The target is TsaB from an unclassified Helicobacter: MNTQQHKCDICLISVSSPILLGIYIDNKLIKKFESIGKTSDILPQLFSEVMNEYCINRVFYANGPGNFSALKLTHIFLQTLSIINNIELFCVDSFYFTKDDFIEAYGRIHFLKENNDIKTIKLESKQNAVFKLPFVLDATRFSNSCFPLYILPATIGV

The starting nanobody, numbered sequentially along its chain: QVQLQESGGGLVQAGDSLRLSCAASGRSISDYLVGWFRQAPGKEREFVAASGSETDYADSVKGRFTISRNNAKNTVYLQMNSLKPEDTAVYYCVASTIVSDIRDIPRSSYAYWGQGTQVTVSS

Nothing here was measured; every structure and effect on binding is a prediction.

## Trial 1: Two CDR3 edits

If Val99Pro and Pro106Ile are applied to the starting binder, our first reference, predicted binding drops sharply. Val99 makes a backbone-to-backbone hydrogen bond with target Glu34, while Pro106 has no lasting contact. The variant cannot be placed reliably. Proline lacks an amide hydrogen and may spoil that pairing, though either edit could reshape the loop.

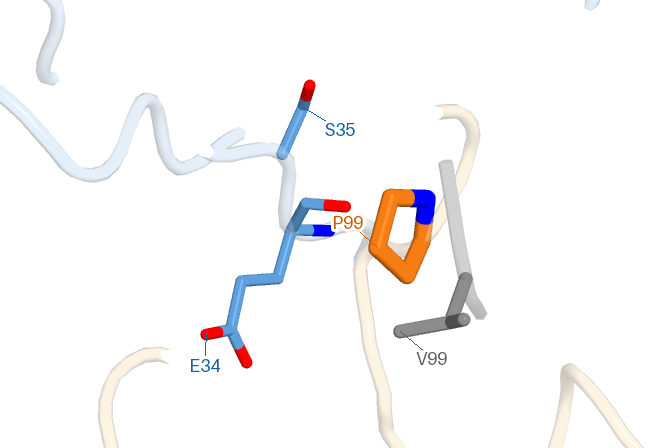
Val99Pro overlaid on the reference pose by target Glu34 and Ser35, with the old side chain gray, the new orange and the target blue. Each close-up shows one of several predicted models, with close polar atoms joined by dashes; only those that persist from model to model count as bonds in the text.

## Trial 2: Positions 31 and 53

When you put Asp31Leu and Ser53Ile into the binder, predicted affinity rises. Leu31 gives up a salt bridge with target Lys38 to lie against Gly37 and Lys38. Ile53 still touches target Pro18 and replaces hydrogen bonds to Glu34 with packing. Together they suggest that this patch rewards nonpolar cover. This becomes the reference.

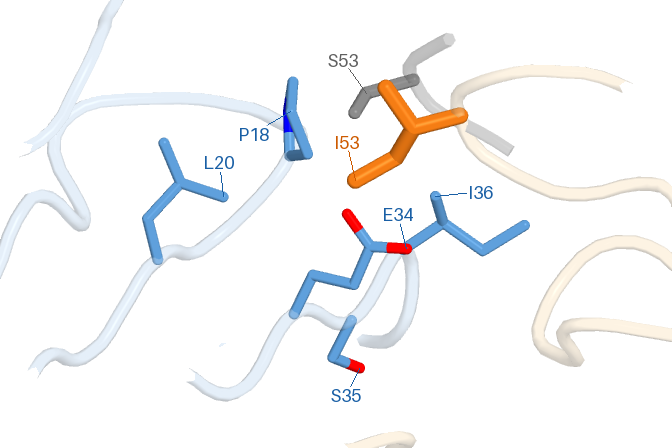
Ser53Ile beside target Pro18, Glu34 and Ile36.

## Trial 3: Polar residues in CDR1

Here the binder carries Leu31Asn and Leu33Arg, and is predicted to bind far less well than the reference. Leu31 covers target Gly37 and Lys38, and Leu33 covers target Glu34 and Ile36. No dependable pose emerges, perhaps because polar replacements give up that nonpolar cover.

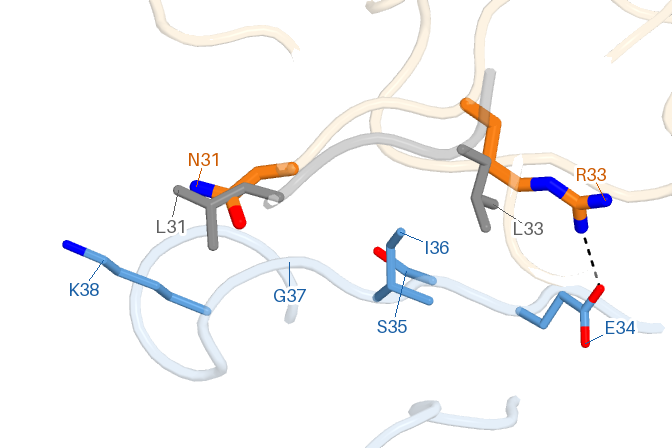
Leu33Arg and Leu31Asn along target Glu34 to Lys38.

## Trial 4: Aliphatic residues and a glycine

With Leu33Ile, Ser100Gly, Ser108Leu and Tyr110Leu applied, binding is expected to fall steeply. Ile33 keeps leucine's partners and position 108 stays uninvolved. Gly100 loses serine's hydrogen bond to the target's Lys32 backbone and only grazes Phe33, while Leu110 retains target Glu49 but loses Gln45. Thinner contacts and a floppier CDR3 could both contribute.

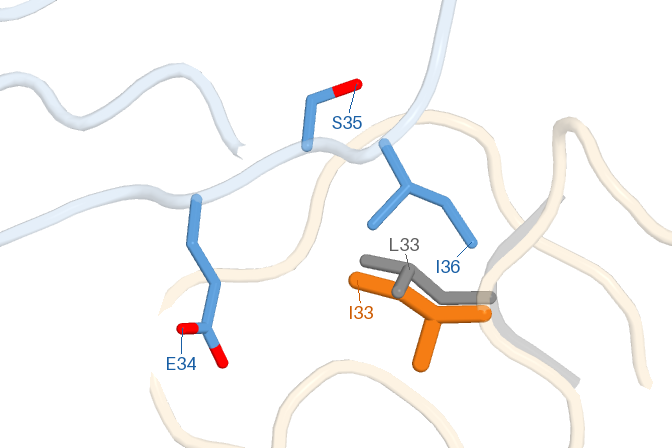
Leu33Ile beside target Glu34, Ser35 and Ile36.

## Trial 5: Acids in CDR3

Put in Tyr32Trp, Thr97Glu, Val99Asn and Ser100Asp, and modelled affinity falls a long way, leaving no credible pose. Tyr32 is peripheral, but the other three original residues hydrogen-bond to target Ser35, Glu34 and Lys32, respectively. New acids near Glu34 may upset this row of bonds.

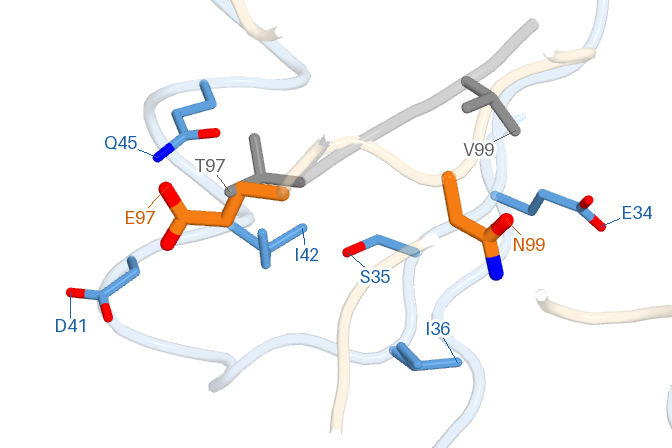
Thr97Glu and Val99Asn overlaid on the reference pose, near target Glu34, Ser35 and Gln45.

## Trial 6: Four positions across two loops

Carrying Tyr32Phe, Leu33Gly, Ile98Met and Tyr110Gly, the binder trails the reference badly in predicted binding. The glycines remove side chains lying against target Glu34, Ile36, Gln45 and Glu49, and flexible methionine replaces the isoleucine against target Ile42 and Leu46. Lost packing is a plausible cause, but the pose is too uncertain to tell.

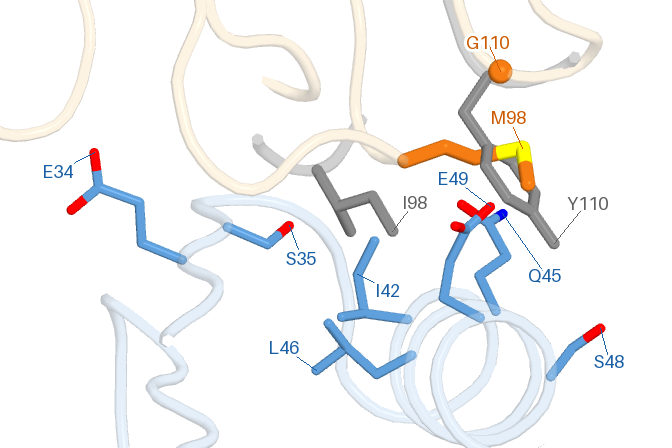
Ile98Met and Tyr110Gly overlaid on the reference pose, with target Ile42, Gln45, Leu46 and Glu49.

## Trial 7: Smaller residues at 32 and 53

If Tyr32Ala and Ile53Val are applied, predicted binding stays about flat, and the reference stands. Either residue at 32 merely brushes target Ile36. Val53 keeps target Pro18 but lets go of Glu34. The binder's Ser100 also loses its hydrogen bond, which suggests that this bond and the ring at 32 are dispensable.

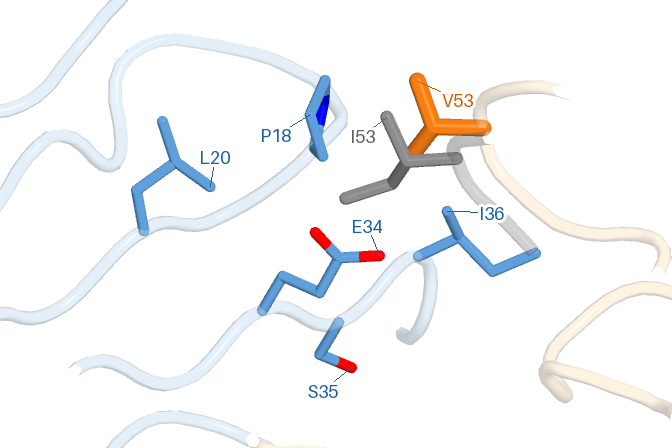
Ile53Val near target Pro18, Glu34 and Ile36.

## Trial 8: Positions 33 and 110

When Leu33Tyr and Tyr110Gln go in, computed affinity rises. Tyr33 preserves leucine's packing against target Glu34 and Ile36, extends it to Ser35, and hydrogen-bonds to Glu34 and the Ser35 backbone. A ring with a hydroxyl seems well suited to this partly polar surface. Gln110 trades packing against target Gln45 and Glu49 for a hydrogen bond to Gln45, so either edit may be responsible. Both enter the reference.

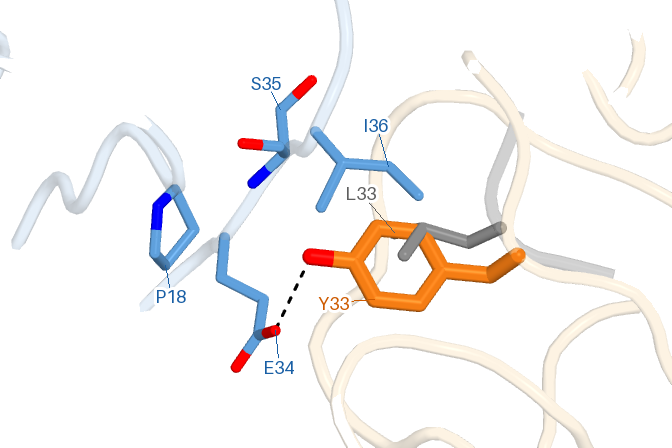
Leu33Tyr with target Pro18, Glu34, Ser35 and Ile36.

## Trial 9: Two aliphatic swaps

This binder, carrying Ile53Val and Val99Leu, is predicted to bind far more weakly than the reference. Ile53 normally touches target Pro18 and Ile36, and Val99 target Glu34, but the variant finds no convincing pose. Since Val53 was tolerated earlier, suspicion falls on Leu99: valine's beta branch may favor the extended backbone that pairs with the target strand.

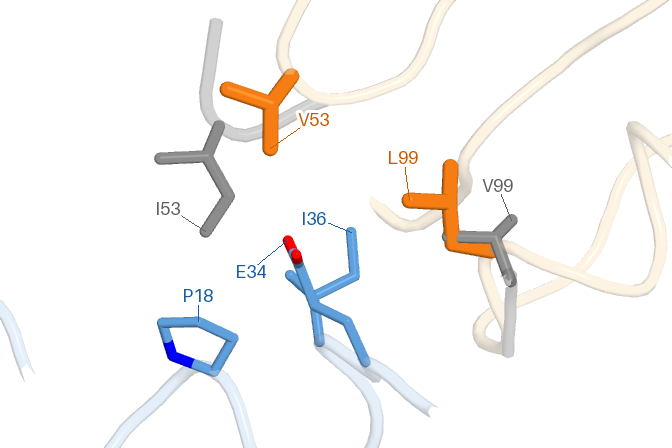
Ile53Val and Val99Leu with target Pro18, Glu34 and Ile36.

## Trial 10: Basic residues in CDR1

Apply Leu31Lys and Tyr33Arg, and predicted binding goes down sharply, with no trustworthy placement. The new lysine would face the like charge of target Lys38. Arginine might pair with target Glu34, but probably cannot reproduce tyrosine's fit across Glu34 to Ile36.

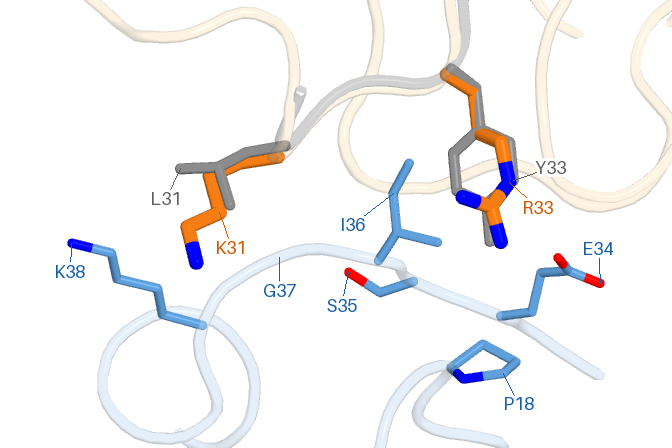
Tyr33Arg and Leu31Lys overlaid on the reference pose, along target Glu34 to Lys38.

## Trial 11: Positions 32, 99, 100 and 109

When you introduce Tyr32Arg, Val99Tyr, Ser100Asn and Ser109His, predicted affinity plunges. Binder positions 32 and 109 hardly reach the target, whereas Val99 and Ser100 bond to its backbone at Glu34 and Lys32. Larger side chains may crowd that close approach, though there is no reliable pose to confirm it.

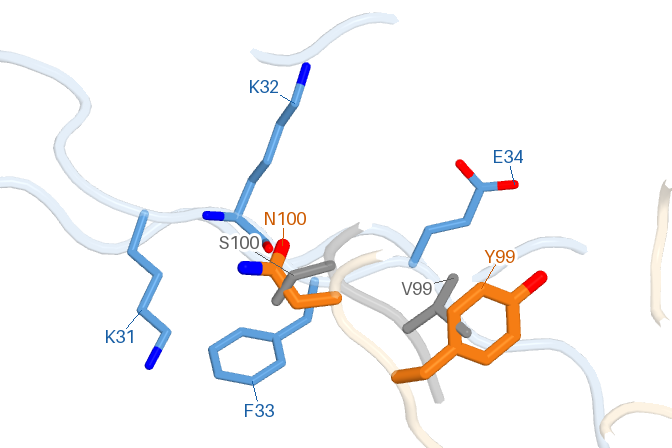
Val99Tyr and Ser100Asn beside target Lys31 to Glu34.

## Trial 12: Positions 27 and 99

With Arg27Lys and Val99Arg, the binder falls far short of the reference in modelled binding. Position 27 loses only a glancing contact with target Asp41. Arg99 keeps both the backbone bond and the packing with target Glu34, but binder Leu31 comes away from target Gly37 and Lys38. The local contacts do not explain so large a loss.

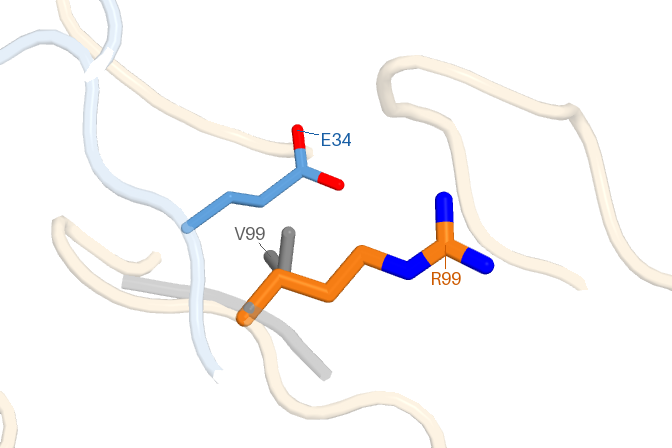
Val99Arg beside target Glu34.

## Trial 13: Positions 33 and 98

If Tyr33Thr and Ile98Leu are applied, binding is expected to weaken greatly. Threonine loses tyrosine's hydrogen bonds and scarcely reaches target Ile36. Leu98 still meets target Phe33, Gln45 and Leu46, but exchanges Ile42 for Glu49. Both the missing ring and the shifted branch may matter.

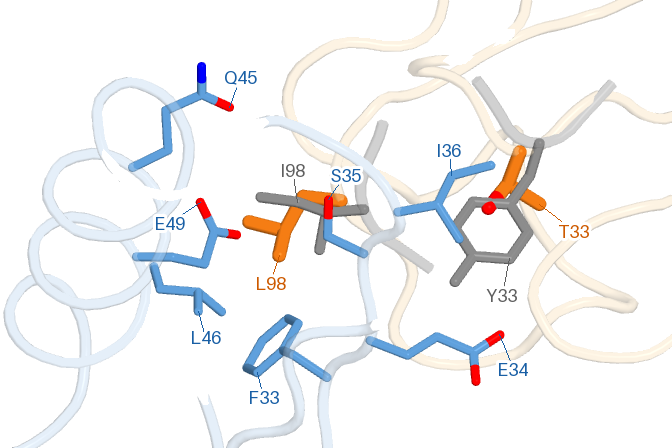
Ile98Leu and Tyr33Thr with target Phe33 to Ile36, Gln45, Leu46 and Glu49.

## Trial 14: Two threonines

Put Ser30Thr and Ile98Thr into the binder, and computed affinity falls. Position 30 remains marginal. Thr98 keeps target Phe33 and gains a hydrogen bond to Ser35, but leaves Ile42, Gln45 and Leu46; binder Leu31 and Val99 also lose packing. One polar bond apparently does not repay the lost hydrophobic contact.

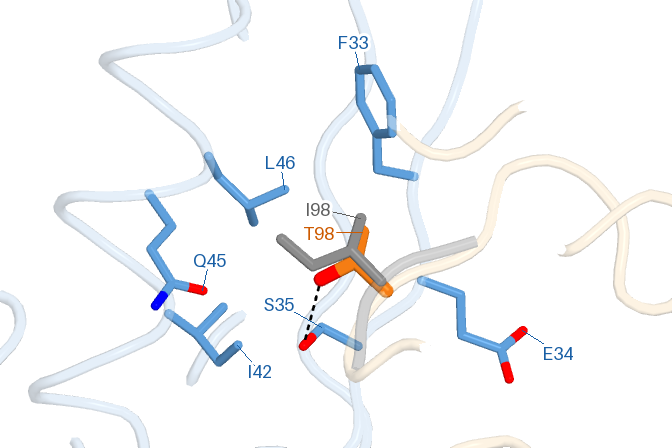
Ile98Thr among target Phe33, Ser35, Ile42 and Leu46.

## Trial 15: All three loops

Here the binder carries Leu31Asn, Tyr33Arg, Ile53Tyr and Thr97Val, and its predicted binding is far below the reference's. Its placement is uncertain. Both CDR1 replacements have appeared in earlier losing designs, and tyrosine may be too bulky where Ile53 meets target Pro18 and Ile36. Val97 could in principle keep threonine's backbone bond to target Ser35.

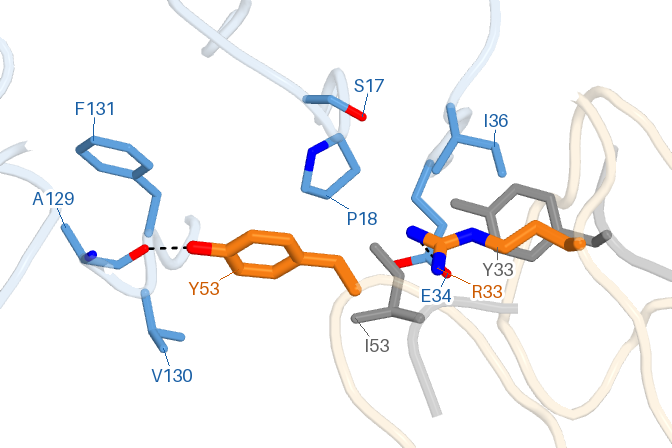
Ile53Tyr and Tyr33Arg with target Pro18, Glu34, Ile36 and Phe131.

## Trial 16: Positions 32, 56, 96 and 100

If Tyr32Ile, Asp56Glu, Ser96Ala and Ser100Ala are applied, predicted binding goes up. Ala100 exchanges the hydrogen bond to target Lys32 for packing against Phe33, a natural partner for a methyl group, and binder Thr97 regains a hydrogen bond to target Gln45. Ile32 only skims target Ile36, and positions 56 and 96 make no lasting contact, though they could act through loop shape. All four join the reference.

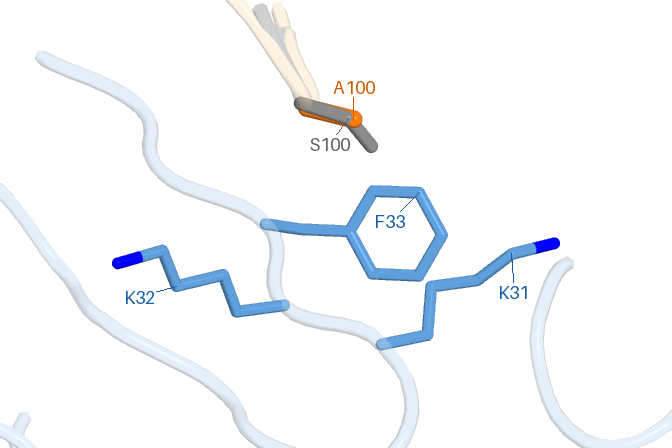
Ser100Ala beside target Lys31, Lys32 and Phe33.

## Trial 17: Positions 30 and 98

When you add Ser30Ile and Ile98Val, predicted affinity falls. Position 30 still just grazes target Ile36, and Val98 keeps target Phe33, Ile42, Gln45 and Leu46. The unchanged partners leave the loss unexplained, though valine, one carbon smaller, may fill the site less snugly.

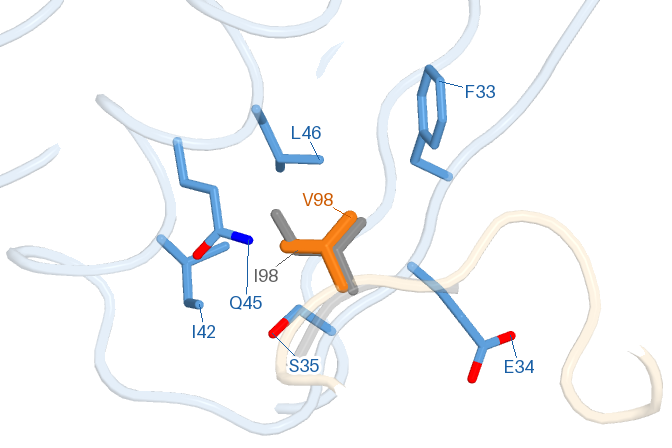
Ile98Val among target Phe33, Ile42, Gln45 and Leu46.

## What the target wants

The best design comes from trial 16 and carries Asp31Leu, Tyr32Ile, Leu33Tyr, Ser53Ile, Asp56Glu, Ser96Ala, Ser100Ala and Tyr110Gln. It is predicted to bind far better than the start, with moderate confidence in the interface.

Its sequence: QVQLQESGGGLVQAGDSLRLSCAASGRSISLIYVGWFRQAPGKEREFVAASGIETEYADSVKGRFTISRNNAKNTVYLQMNSLKPEDTAVYYCVAATIVADIRDIPRSSQAYWGQGTQVTVSS

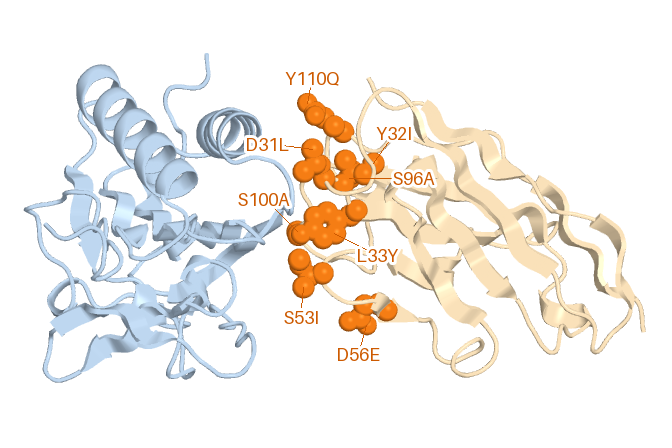
The final complex, with the target pale blue, the binder pale orange and side chains that differ from the start as orange spheres.

The predictions favor a CDR3 that follows the target's strand from Lys32 to Ser35. On the binder, that means Thr97 bonding to target Ser35 and Gln45, Val99 pairing with the Glu34 backbone, and a small residue, best seen with alanine, at 100 against target Phe33. Ile98 fills the hydrophobic space between that strand and the helix bearing Ile42 and Leu46. Around this core, they favor Tyr33 for both packing and hydrogen bonds, aliphatic side chains at 31 and 53, and polar residues at 109 and 110, where Ser109 ends up bonding to target Glu49.

Because the edits came in groups, these preferences are inferences. The predictions argue against replacing Ile98 or Val99, even conservatively, and against positive charges at binder positions 31 and 33, acids along the paired stretch of CDR3, and glycine where a side chain meets the target.